Target, a DUF5615 domain-containing protein: MSVKLYMDEHIHRAITSGLRLRGIDVLTVQEDGYKGYPDPIILDRATELRRLLFSQDQDFLIESNRRQAQNIKFAGVIFARQSIVSIGQCIHDLEIIAKLGNYEEFINQV

Starting antibody Fv, with heavy (HC) and light (LC) chains each numbered sequentially: VH: QVQLVQSGAEVKKPGASVKVSCKAFGYTFTDYFLHWVRQAPGQGLEWVGWILPAIGMTNYAQKFQGRVTMTRDTSISTAYMELSRLRSDDTAVYYCARRSRTNLGLDIWGQGTMVTVSS VL: DIQMTQSPSSVSASVGDRVTIACRASESIGDLLNWYQQRPGKAPQLLIYAASNLQSGVPSRFSGSGSGTDFTLTINSLQPEDFATYYCQQASDSPRTFGGGTKLEIK

A model of the two together, with the target as the first chain:
Amino acid sequence: MSVKLYMDEHIHRAITSGLRLRGIDVLTVQEDGYKGYPDPIILDRATELRRLLFSQDQDFLIESNRRQAQNIKFAGVIFARQSIVSIGQCIHDLEIIAKLGNYEEFINQV
Amino acid sequence: QVQLVQSGAEVKKPGASVKVSCKAFGYTFTDYFLHWVRQAPGQGLEWVGWILPAIGMTNYAQKFQGRVTMTRDTSISTAYMELSRLRSDDTAVYYCARRSRTNLGLDIWGQGTMVTVSS
Amino acid sequence: DIQMTQSPSSVSASVGDRVTIACRASESIGDLLNWYQQRPGKAPQLLIYAASNLQSGVPSRFSGSGSGTDFTLTINSLQPEDFATYYCQQASDSPRTFGGGTKLEIK
């Protein structure tokens, strides 16, 4: 079974479009109507939707680590530094994660 | 035949590191998650973590964070688990196991690698 | 972490007997429970996935049931090769956790 993705509002649209062309189920924060919401709310929304959150914002690493320390369940977070990981590499890696993985592999992880 | 073949037994001193290998045969190594599970003598099973060989992504049980490193070499279909700063309670058989493509079960297991940590 | 409690810790039985092993999760895991068999000196082998689905090659005398927090493994008409230790494992959450095992011995 595959896993669905939730894209942080700052993710380049080329990543989202590239994944959709490859048949991956992707929803953006903007399309969901949550643009501008605080990181904890965005992660709660990803958890409600059972989608992996993709972000290049280190603030999601901080929030994820906080929830791990407090034993709060949350959807998995995939983090990639924009300055290190190219758009093409993000698309490649996320396609593999989405096609091979399951939501339960990534619960409570970053 | 589909199988996972692990490296041989290791004897280590406290404070040392060990690196266990797991070679895949008979299937496409990069298409499957690979898990590591250990079993202390006479004890039950304990999950260590997983690796996704296609991209090198890993996830570790919190208990092992900072001491375990899982890697792979896709050119030889081999995964590795390295455990550092060993102590006597790390003495166990370490298994690699493949996650099924269609369910969350571990459907193929290596034969296990005994790691003994003693003074 | 989700704690998995197996009972009994051991059971003695004869060839031909019916044996039931229980597994309880500390919180709901839906049907995301796996059963493994481990013969002495061997690696575990997957028997049951998703609470009730038989893994390919596993004899039909094995069956699993349950959902939520309470699960059972049943072995009908025990065979000599079934004397082993059985582990449940939840796959609902990270970390994956195993039950303490149930050792099935010859009476």
């Amino acid at each position: 079974m595959s896993v669905k993705l939730y894209m942080d509002e700052h993710i380049h649209r080329a990543i989202t479009s590239g994944l959709r062309l490859r048949g991956i189920d992707v929803l953006t924060v903007q399309e969901d109507g949550y643009k501008g919401y605080p990181d904890p709310i965005i992660l709660d929304r990803a958890t409600e939707l059972r989608r992996l959150l993709f972000s290049q914002d280190q603030d999601f690493l901080i929030e994820s680590n906080r929830r791990q320390a407090q034993n709060i369940k949350f959807a998995g977070v995939i983090f990639a530094r924009q300055s290190i990981v190219s758009i093409g590499q993000c698309i490649h890696d996320l396609e593999i994660i989405a096609k091979l993985g399951n939501y339960e592999e990534f619960i409570n992880q970053v | 035949q589909v199988q996972l073949v692990q490296s041989g037994a290791e004897v280590k001193k406290p404070g040392a590191s060990v690196k266990v290998s797991c070679k895949a045969f008979g299937y496409t190594f990069t298409d499957y998650f690979l898990h590591w599970v250990r079993q202390a003598p006479g004890q039950g099973l304990e999950w260590v973590g997983w690796i996704l060989p296609a991209i090198g992504m890993t996830n570790y049980a919190q208990k092992f964070q900072g001491r375990v490193t899982m890697t792979r070499d896709t050119s030889i279909s081999t995964a590795y688990m390295e455990l550092s700063r060993l102590r006597s309670d790390d003495t166990a058989v370490y298994y690699c196991a493949r996650r099924s493509r269609t369910n969350l079960g571990l459907d193929i297991w290596g034969q296990g690698t005994m790691v003994t940590v003693s003074s | 972490d989700i704690q998995m409690t197996q009972s009994p810790s051991s059971v003695s039985a004869s060839v031909g007997d019916r044996v039931t092993i229980a597994c309880r999760a500390s919180e709901s895991i839906g049907d995301l429970l796996n059963w493994y068999q481990q013969r002495p000196g061997k690696a575990p082998q997957l028997l049951i996935y998703a609470a009730s689905n038989l893994q390919s090659g596993v004899p039909s005398r094995f069956s699993g049931s349950g959902s939520g927090t309470d699960f059972t493994l049943t072995i009908n008409s025990l065979q000599p090769e079934d004397f082993a230790t059985y582990y449940c494992q939840q796959a609902s959450d990270s970390p994956r956790t195993f039950g303490g095992g149930t050792k099935l011995e010859i009476k």

All structures and binding effects described here are computed, not measured.

## Variant 1

In HC M57R+R101S, the original methionine rests against target I97 and F106, while the original arginine grazes target M1, K99 and L100. Compared with the starting design, the predicted advantage goes to the variant, which becomes the baseline. HC R57 keeps the packing with target F106, HC S101 forms a backbone hydrogen bond with target M1, and HC R99 now also packs on M1. Closer engagement of the target's N-terminus may help, although neither mutation is isolated.

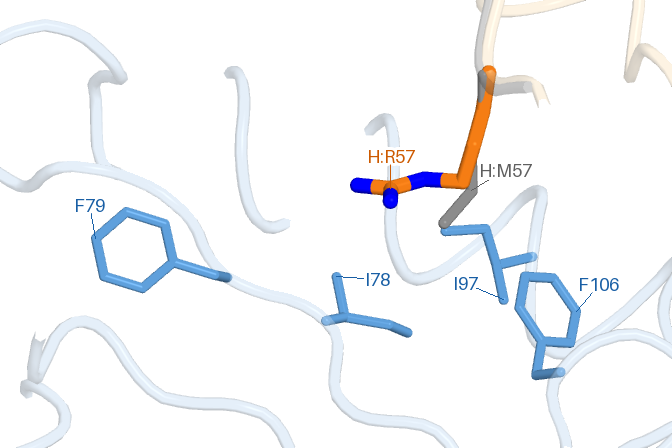
HC M57R is shown with target I78, F79, I97 and F106 (old side chain gray, new orange, target blue). Only one of the repeated predictions is pictured each time, with dashes for its possible hydrogen bonds; only those that persist from model to model count as bonds in the text.

## Variant 2

LC S94G replaces a serine in light contact with target I107, N108 and Q109. No net effect on binding is predicted, and the baseline stands. The glycine makes a backbone hydrogen bond with target E104, but HC W50 and LC R96 lose their bonds to the target backbone, and LC D93 loses its salt bridge with target K73. Gains and losses plausibly cancel.

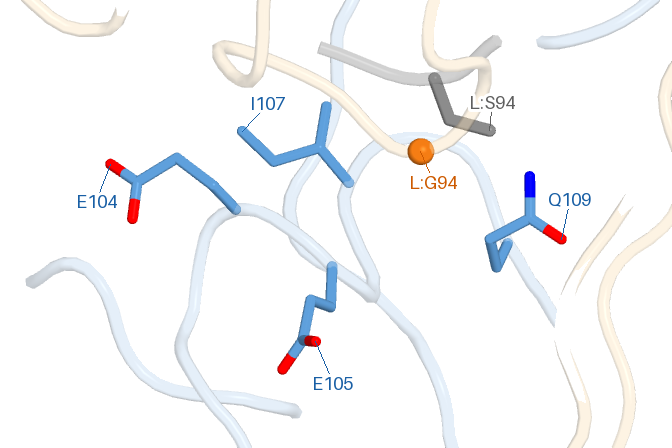
LC S94G is shown with target E104, E105, I107 and Q109.

## Variant 3

LC S92M+R96Y replaces a serine that brushes target E104 and I107, and an arginine that hydrogen-bonds to the E104 backbone and forms a salt bridge with target E105. Modelled binding is far weaker than the baseline's. No reliable pose emerges. Losing a positive charge beside two glutamates is a plausible cause, but the methionine may contribute.

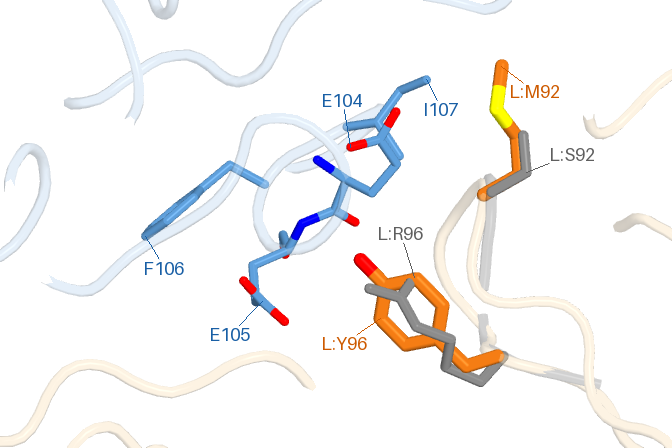
LC S92M+R96Y is overlaid on the baseline pose beside target E104, E105, F106 and I107.

## Variant 4

HC W50R+I55R alters CDR-H2, where the tryptophan bonds to the backbone of target E105 and covers E105 and F106, and the isoleucine lies against target D93, I96 and I97. With these mutations, the predicted complex is much weaker. The binder cannot be placed with confidence; two charged side chains probably suit this largely nonpolar surface poorly.

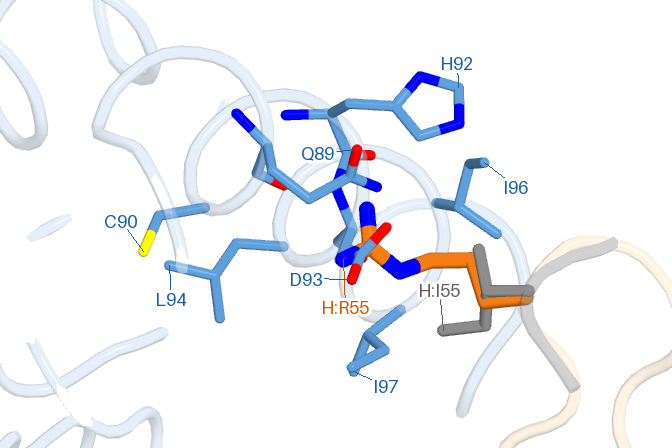
HC I55R is overlaid on the baseline pose near target H92, D93, I96 and I97.

## Variant 5

This variant is HC L52Q+R57L with LC S92N+R96W. HC L52 skims target I96, I97 and L100, and HC R57 contacts target F106. LC S92 grazes target E104 and I107, while LC R96 engages target E104 and E105. Predicted binding favors the baseline by a wide margin. Without a dependable pose the cause is uncertain, though the loss of LC R96 recalls variant 3.

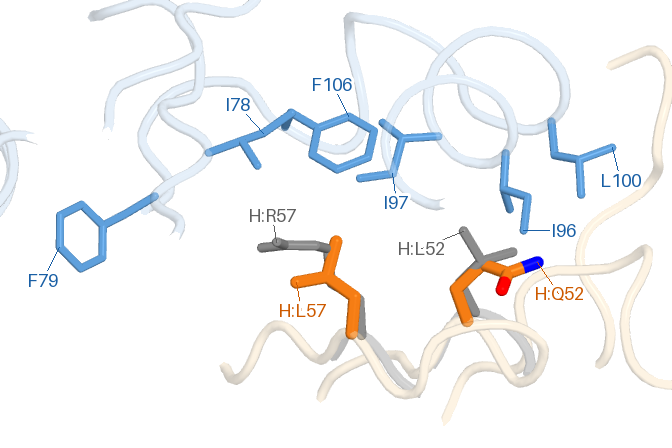
HC L52Q+R57L is shown with target I96, I97, L100 and F106.

## Variant 6

The binder is changed by HC S101R+T102D and LC N53S+S92G. HC S101 bonds to target M1, which HC T102 only brushes. LC N53 has no stable contact, and LC S92 skims target E104 and I107. Computed binding is essentially unchanged, so the baseline is kept. The M1 bond survives with arginine, presumably because it uses only backbone atoms.

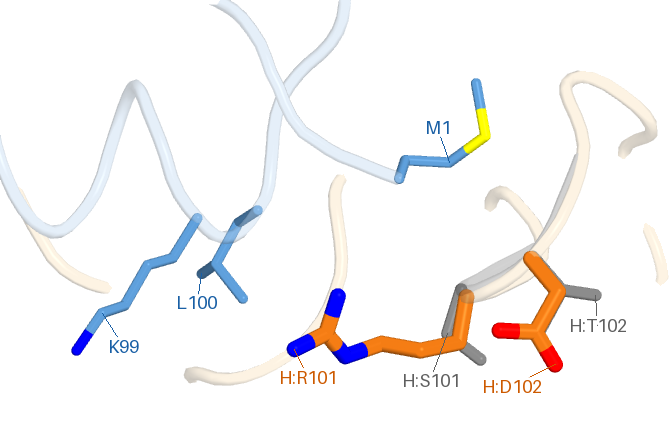
HC S101R+T102D is shown with target M1, K99 and L100.

## Variant 7

HC L52I + LC L32E replaces two leucines, the first at the edge of target I96, I97 and L100, the second against target E104. This variant is predicted to bind far more weakly than the baseline. HC I52 makes only marginal contacts, whereas LC E32 places a negative charge beside target E104. LC R96 loses its bond to E104, and LC E27 its salt bridge with target K73. Repulsion is the likeliest explanation, although it is not tested alone.

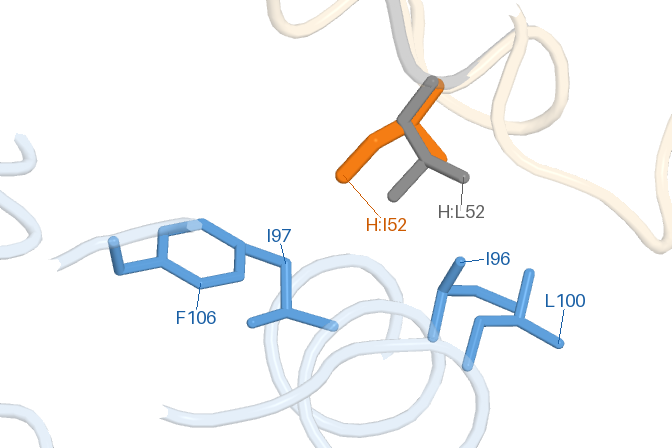
HC L52I is shown with target I96, I97, L100 and F106.

## Variant 8

In HC D31A+L104Y, the original aspartate grazes target L100, and the leucine packs against target M1, N102 and E104. When the pair is introduced, the modelled complex is weaker. The tyrosine keeps the leucine's partners and adds a hydrogen bond to target E104, while the alanine still grazes target L100. These contacts do not explain the decline.

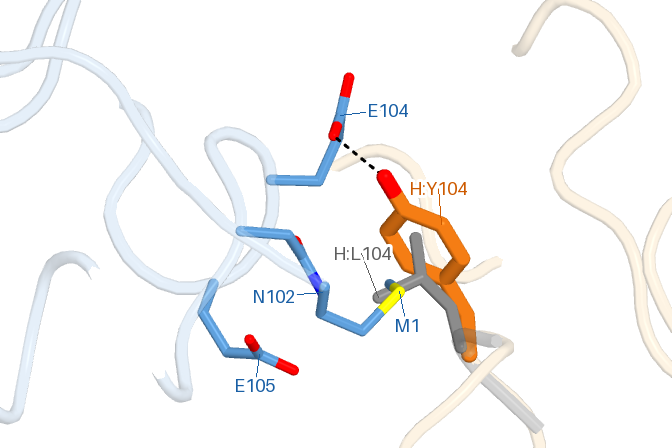
HC L104Y is shown with target M1, N102, E104 and E105.

## Variant 9

HC T58I+T102S is combined with LC I29G+S94G. HC T58 and LC I29 lack stable contacts; HC T102 brushes target M1, and LC S94 target I107, N108 and Q109. The predicted advantage lies with the variant, and all four mutations are carried forward. LC G94 bonds to the backbone of target E104, and HC L104 gains packing on target E105 as HC W50 releases it. The other new residues make little or no contact. Because LC S94G alone is neutral, the gain appears to need at least one of them.

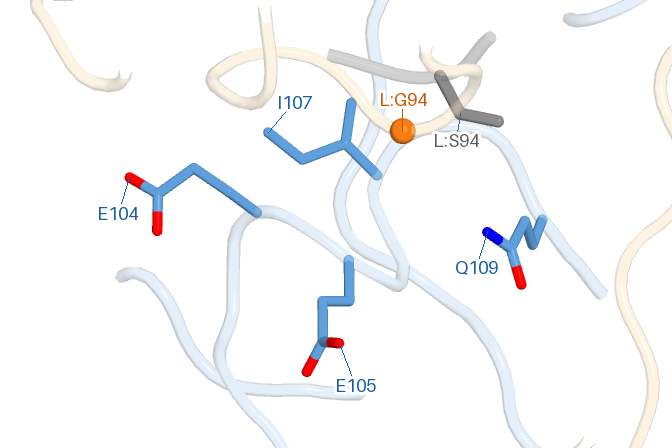
LC S94G is shown beside target E104, E105, I107 and Q109.

## Variant 10

Here the mutations are HC R57M+S101K+S102T and LC G94S. In the new baseline, HC R57 bonds to the backbone of target V77 and lies against target F106. HC S101 bonds to target M1, HC S102 grazes it, and LC G94 bonds to target E104. The predicted result is impaired binding. The methionine packs on target I97 and F106, and the lysine keeps the M1 bond. The V77 and E104 bonds disappear, which may account for the loss.

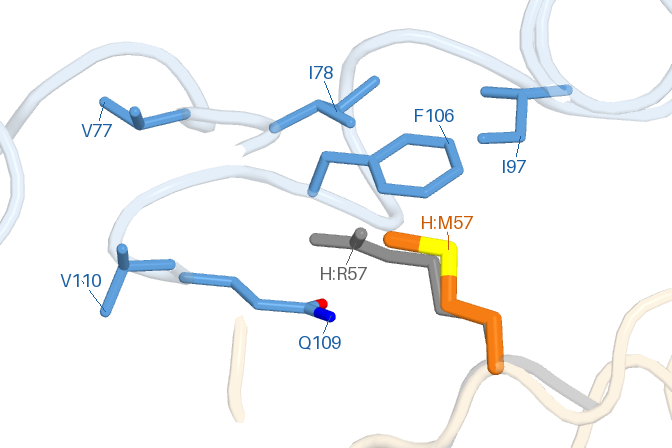
HC R57M is shown with target V77, I78, I97 and F106.

## Variant 11

HC R57F+S101T with LC S92I+P95E replaces the HC residues bonded to target V77 and M1, and two LC residues bordering target I107. Binding is expected to be much weaker than the baseline's. The phenylalanine packs on target I97 without the V77 bond, while the threonine retains the M1 bond. The missing bond and an added glutamate near an acidic target loop may both matter.

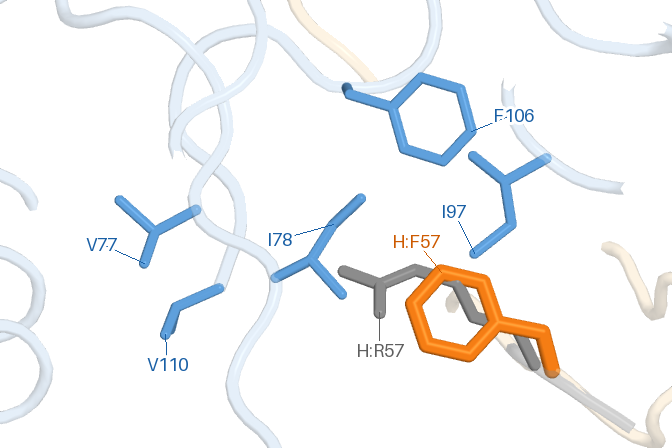
HC R57F is shown with target V77, I78, I97 and F106.

## Variant 12

HC F33S+R57D removes a ring seated on target L100, G101, E105 and F106, together with the arginine that reaches target V77 and F106. The computed complex is far weaker, and no trustworthy pose is found. Serine probably leaves the ring's space unfilled, and an aspartate side chain cannot donate the V77 hydrogen bond.

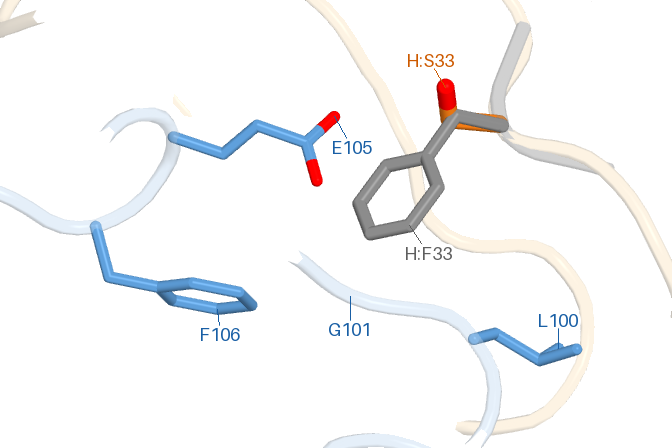
HC F33S is overlaid on the baseline pose beside target L100, G101, E105 and F106.

## Variant 13

LC P95Q replaces a CDR-L3 proline that only just reaches target I107. Against the baseline, predicted binding favors the variant, and the mutation is retained. The glutamine has no stable target contact, so contacts do not explain the gain. Removing proline might let the neighboring backbone settle more favorably.

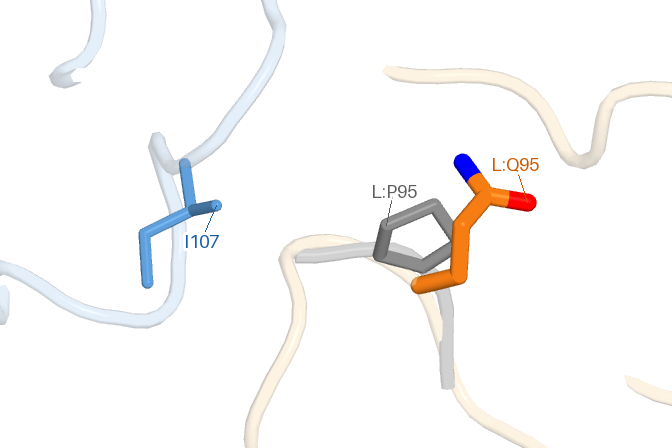
LC P95Q is shown with target I107.

## Variant 14

HC I58T + LC G29V changes two residues that have no consistent target contact in this baseline. No net change in binding is predicted, and neither mutation is adopted. The replacements also stay clear of the target, suggesting that these positions tolerate some variation.

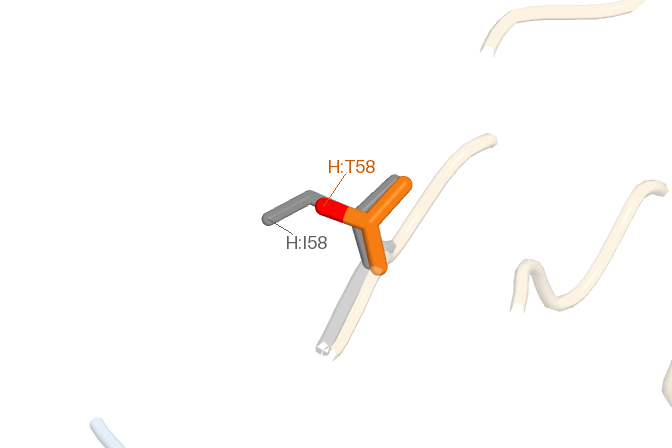
HC I58T is shown with no target residue close enough to draw.

## Variant 15

HC F33D + LC G94W replaces the ring on target L100, G101, E105 and F106, and the glycine bonded to target E104. Predicted binding falls far below the baseline's, with no reliable placement of the binder. Aspartate would sacrifice nonpolar packing and could repel target E105, while tryptophan may crowd CDR-L3.

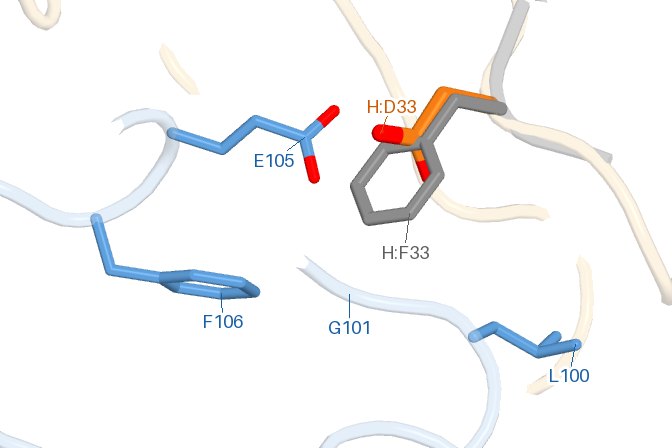
HC F33D is overlaid on the baseline pose beside target L100, G101, E105 and F106.

## Variant 16

LC G94Q changes only the glycine whose backbone bonds to target E104. With glutamine introduced, the predicted complex is weaker. The bond persists, so the contacts offer no direct explanation. Since serine and glycine tie in variant 2, the position may prefer a small residue.

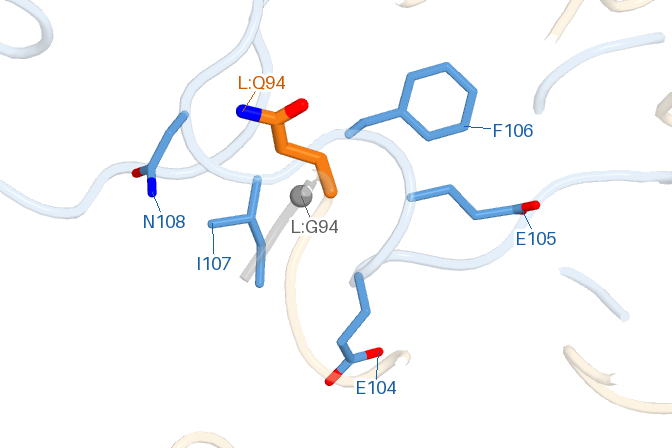
LC G94Q is shown with target E104, E105, F106, I107 and N108.

## Variant 17

HC F33T+S102M is combined with LC A91Y+G94W. HC F33 covers target L100, G101, E105 and F106, and HC S102 brushes target M1. LC A91 grazes target E104, to which LC G94 bonds. The baseline holds a large predicted advantage. The threonine scarcely reaches target L100, and although the tryptophan packs on target I107, N108 and Q109, the bonds to target E104, V77 and M1 are lost. The new packing apparently cannot compensate.

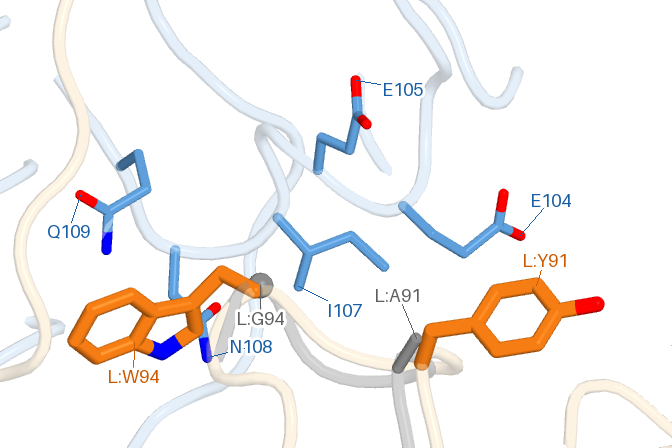
LC A91Y+G94W is shown with target E104, E105, I107, N108 and Q109.

## Final design and target preferences

The best design is variant 13, which carries HC M57R+T58I+R101S+T102S and LC I29G+S94G+P95Q. Its interface is confidently modelled, and its predicted binding is far better than the starting design's.

Final sequence: VH: QVQLVQSGAEVKKPGASVKVSCKAFGYTFTDYFLHWVRQAPGQGLEWVGWILPAIGRINYAQKFQGRVTMTRDTSISTAYMELSRLRSDDTAVYYCARRSSSNLGLDIWGQGTMVTVSS VL: DIQMTQSPSSVSASVGDRVTIACRASESGGDLLNWYQQRPGKAPQLLIYAASNLQSGVPSRFSGSGSGTDFTLTINSLQPEDFATYYCQQASDGQRTFGGGTKLEIK

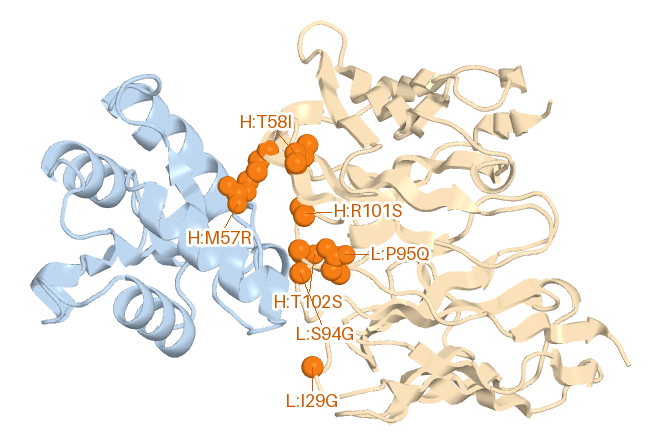
The final complex is shown with the target pale blue, the binder pale orange and the mutated side chains as orange spheres.

The predictions favor a nonpolar HC core: aromatic F33 and W50 against target F106, and aliphatic L52, A54 and I55 around target I96. HC L104 and LC L32 extend the packing to target N102, E104 and E105. Polar anchors surround this core, with HC R57 bonding to the target V77 backbone, and HC R99 bonding to the target L100 backbone and pairing with target E105. HC position 101 meets target M1 through its backbone and keeps that bond with several side chains. LC position 94, beside target E104, is best kept small, and glutamine is preferred to proline at LC 95.

The predictions disfavor larger residues at LC 94 and designs that shrink HC F33, charge the nonpolar core, remove HC R57 or LC R96, or bring acidic groups toward target E104 and E105. Apart from the first, these cautions rest on combined mutations, so individual contributions remain inferred.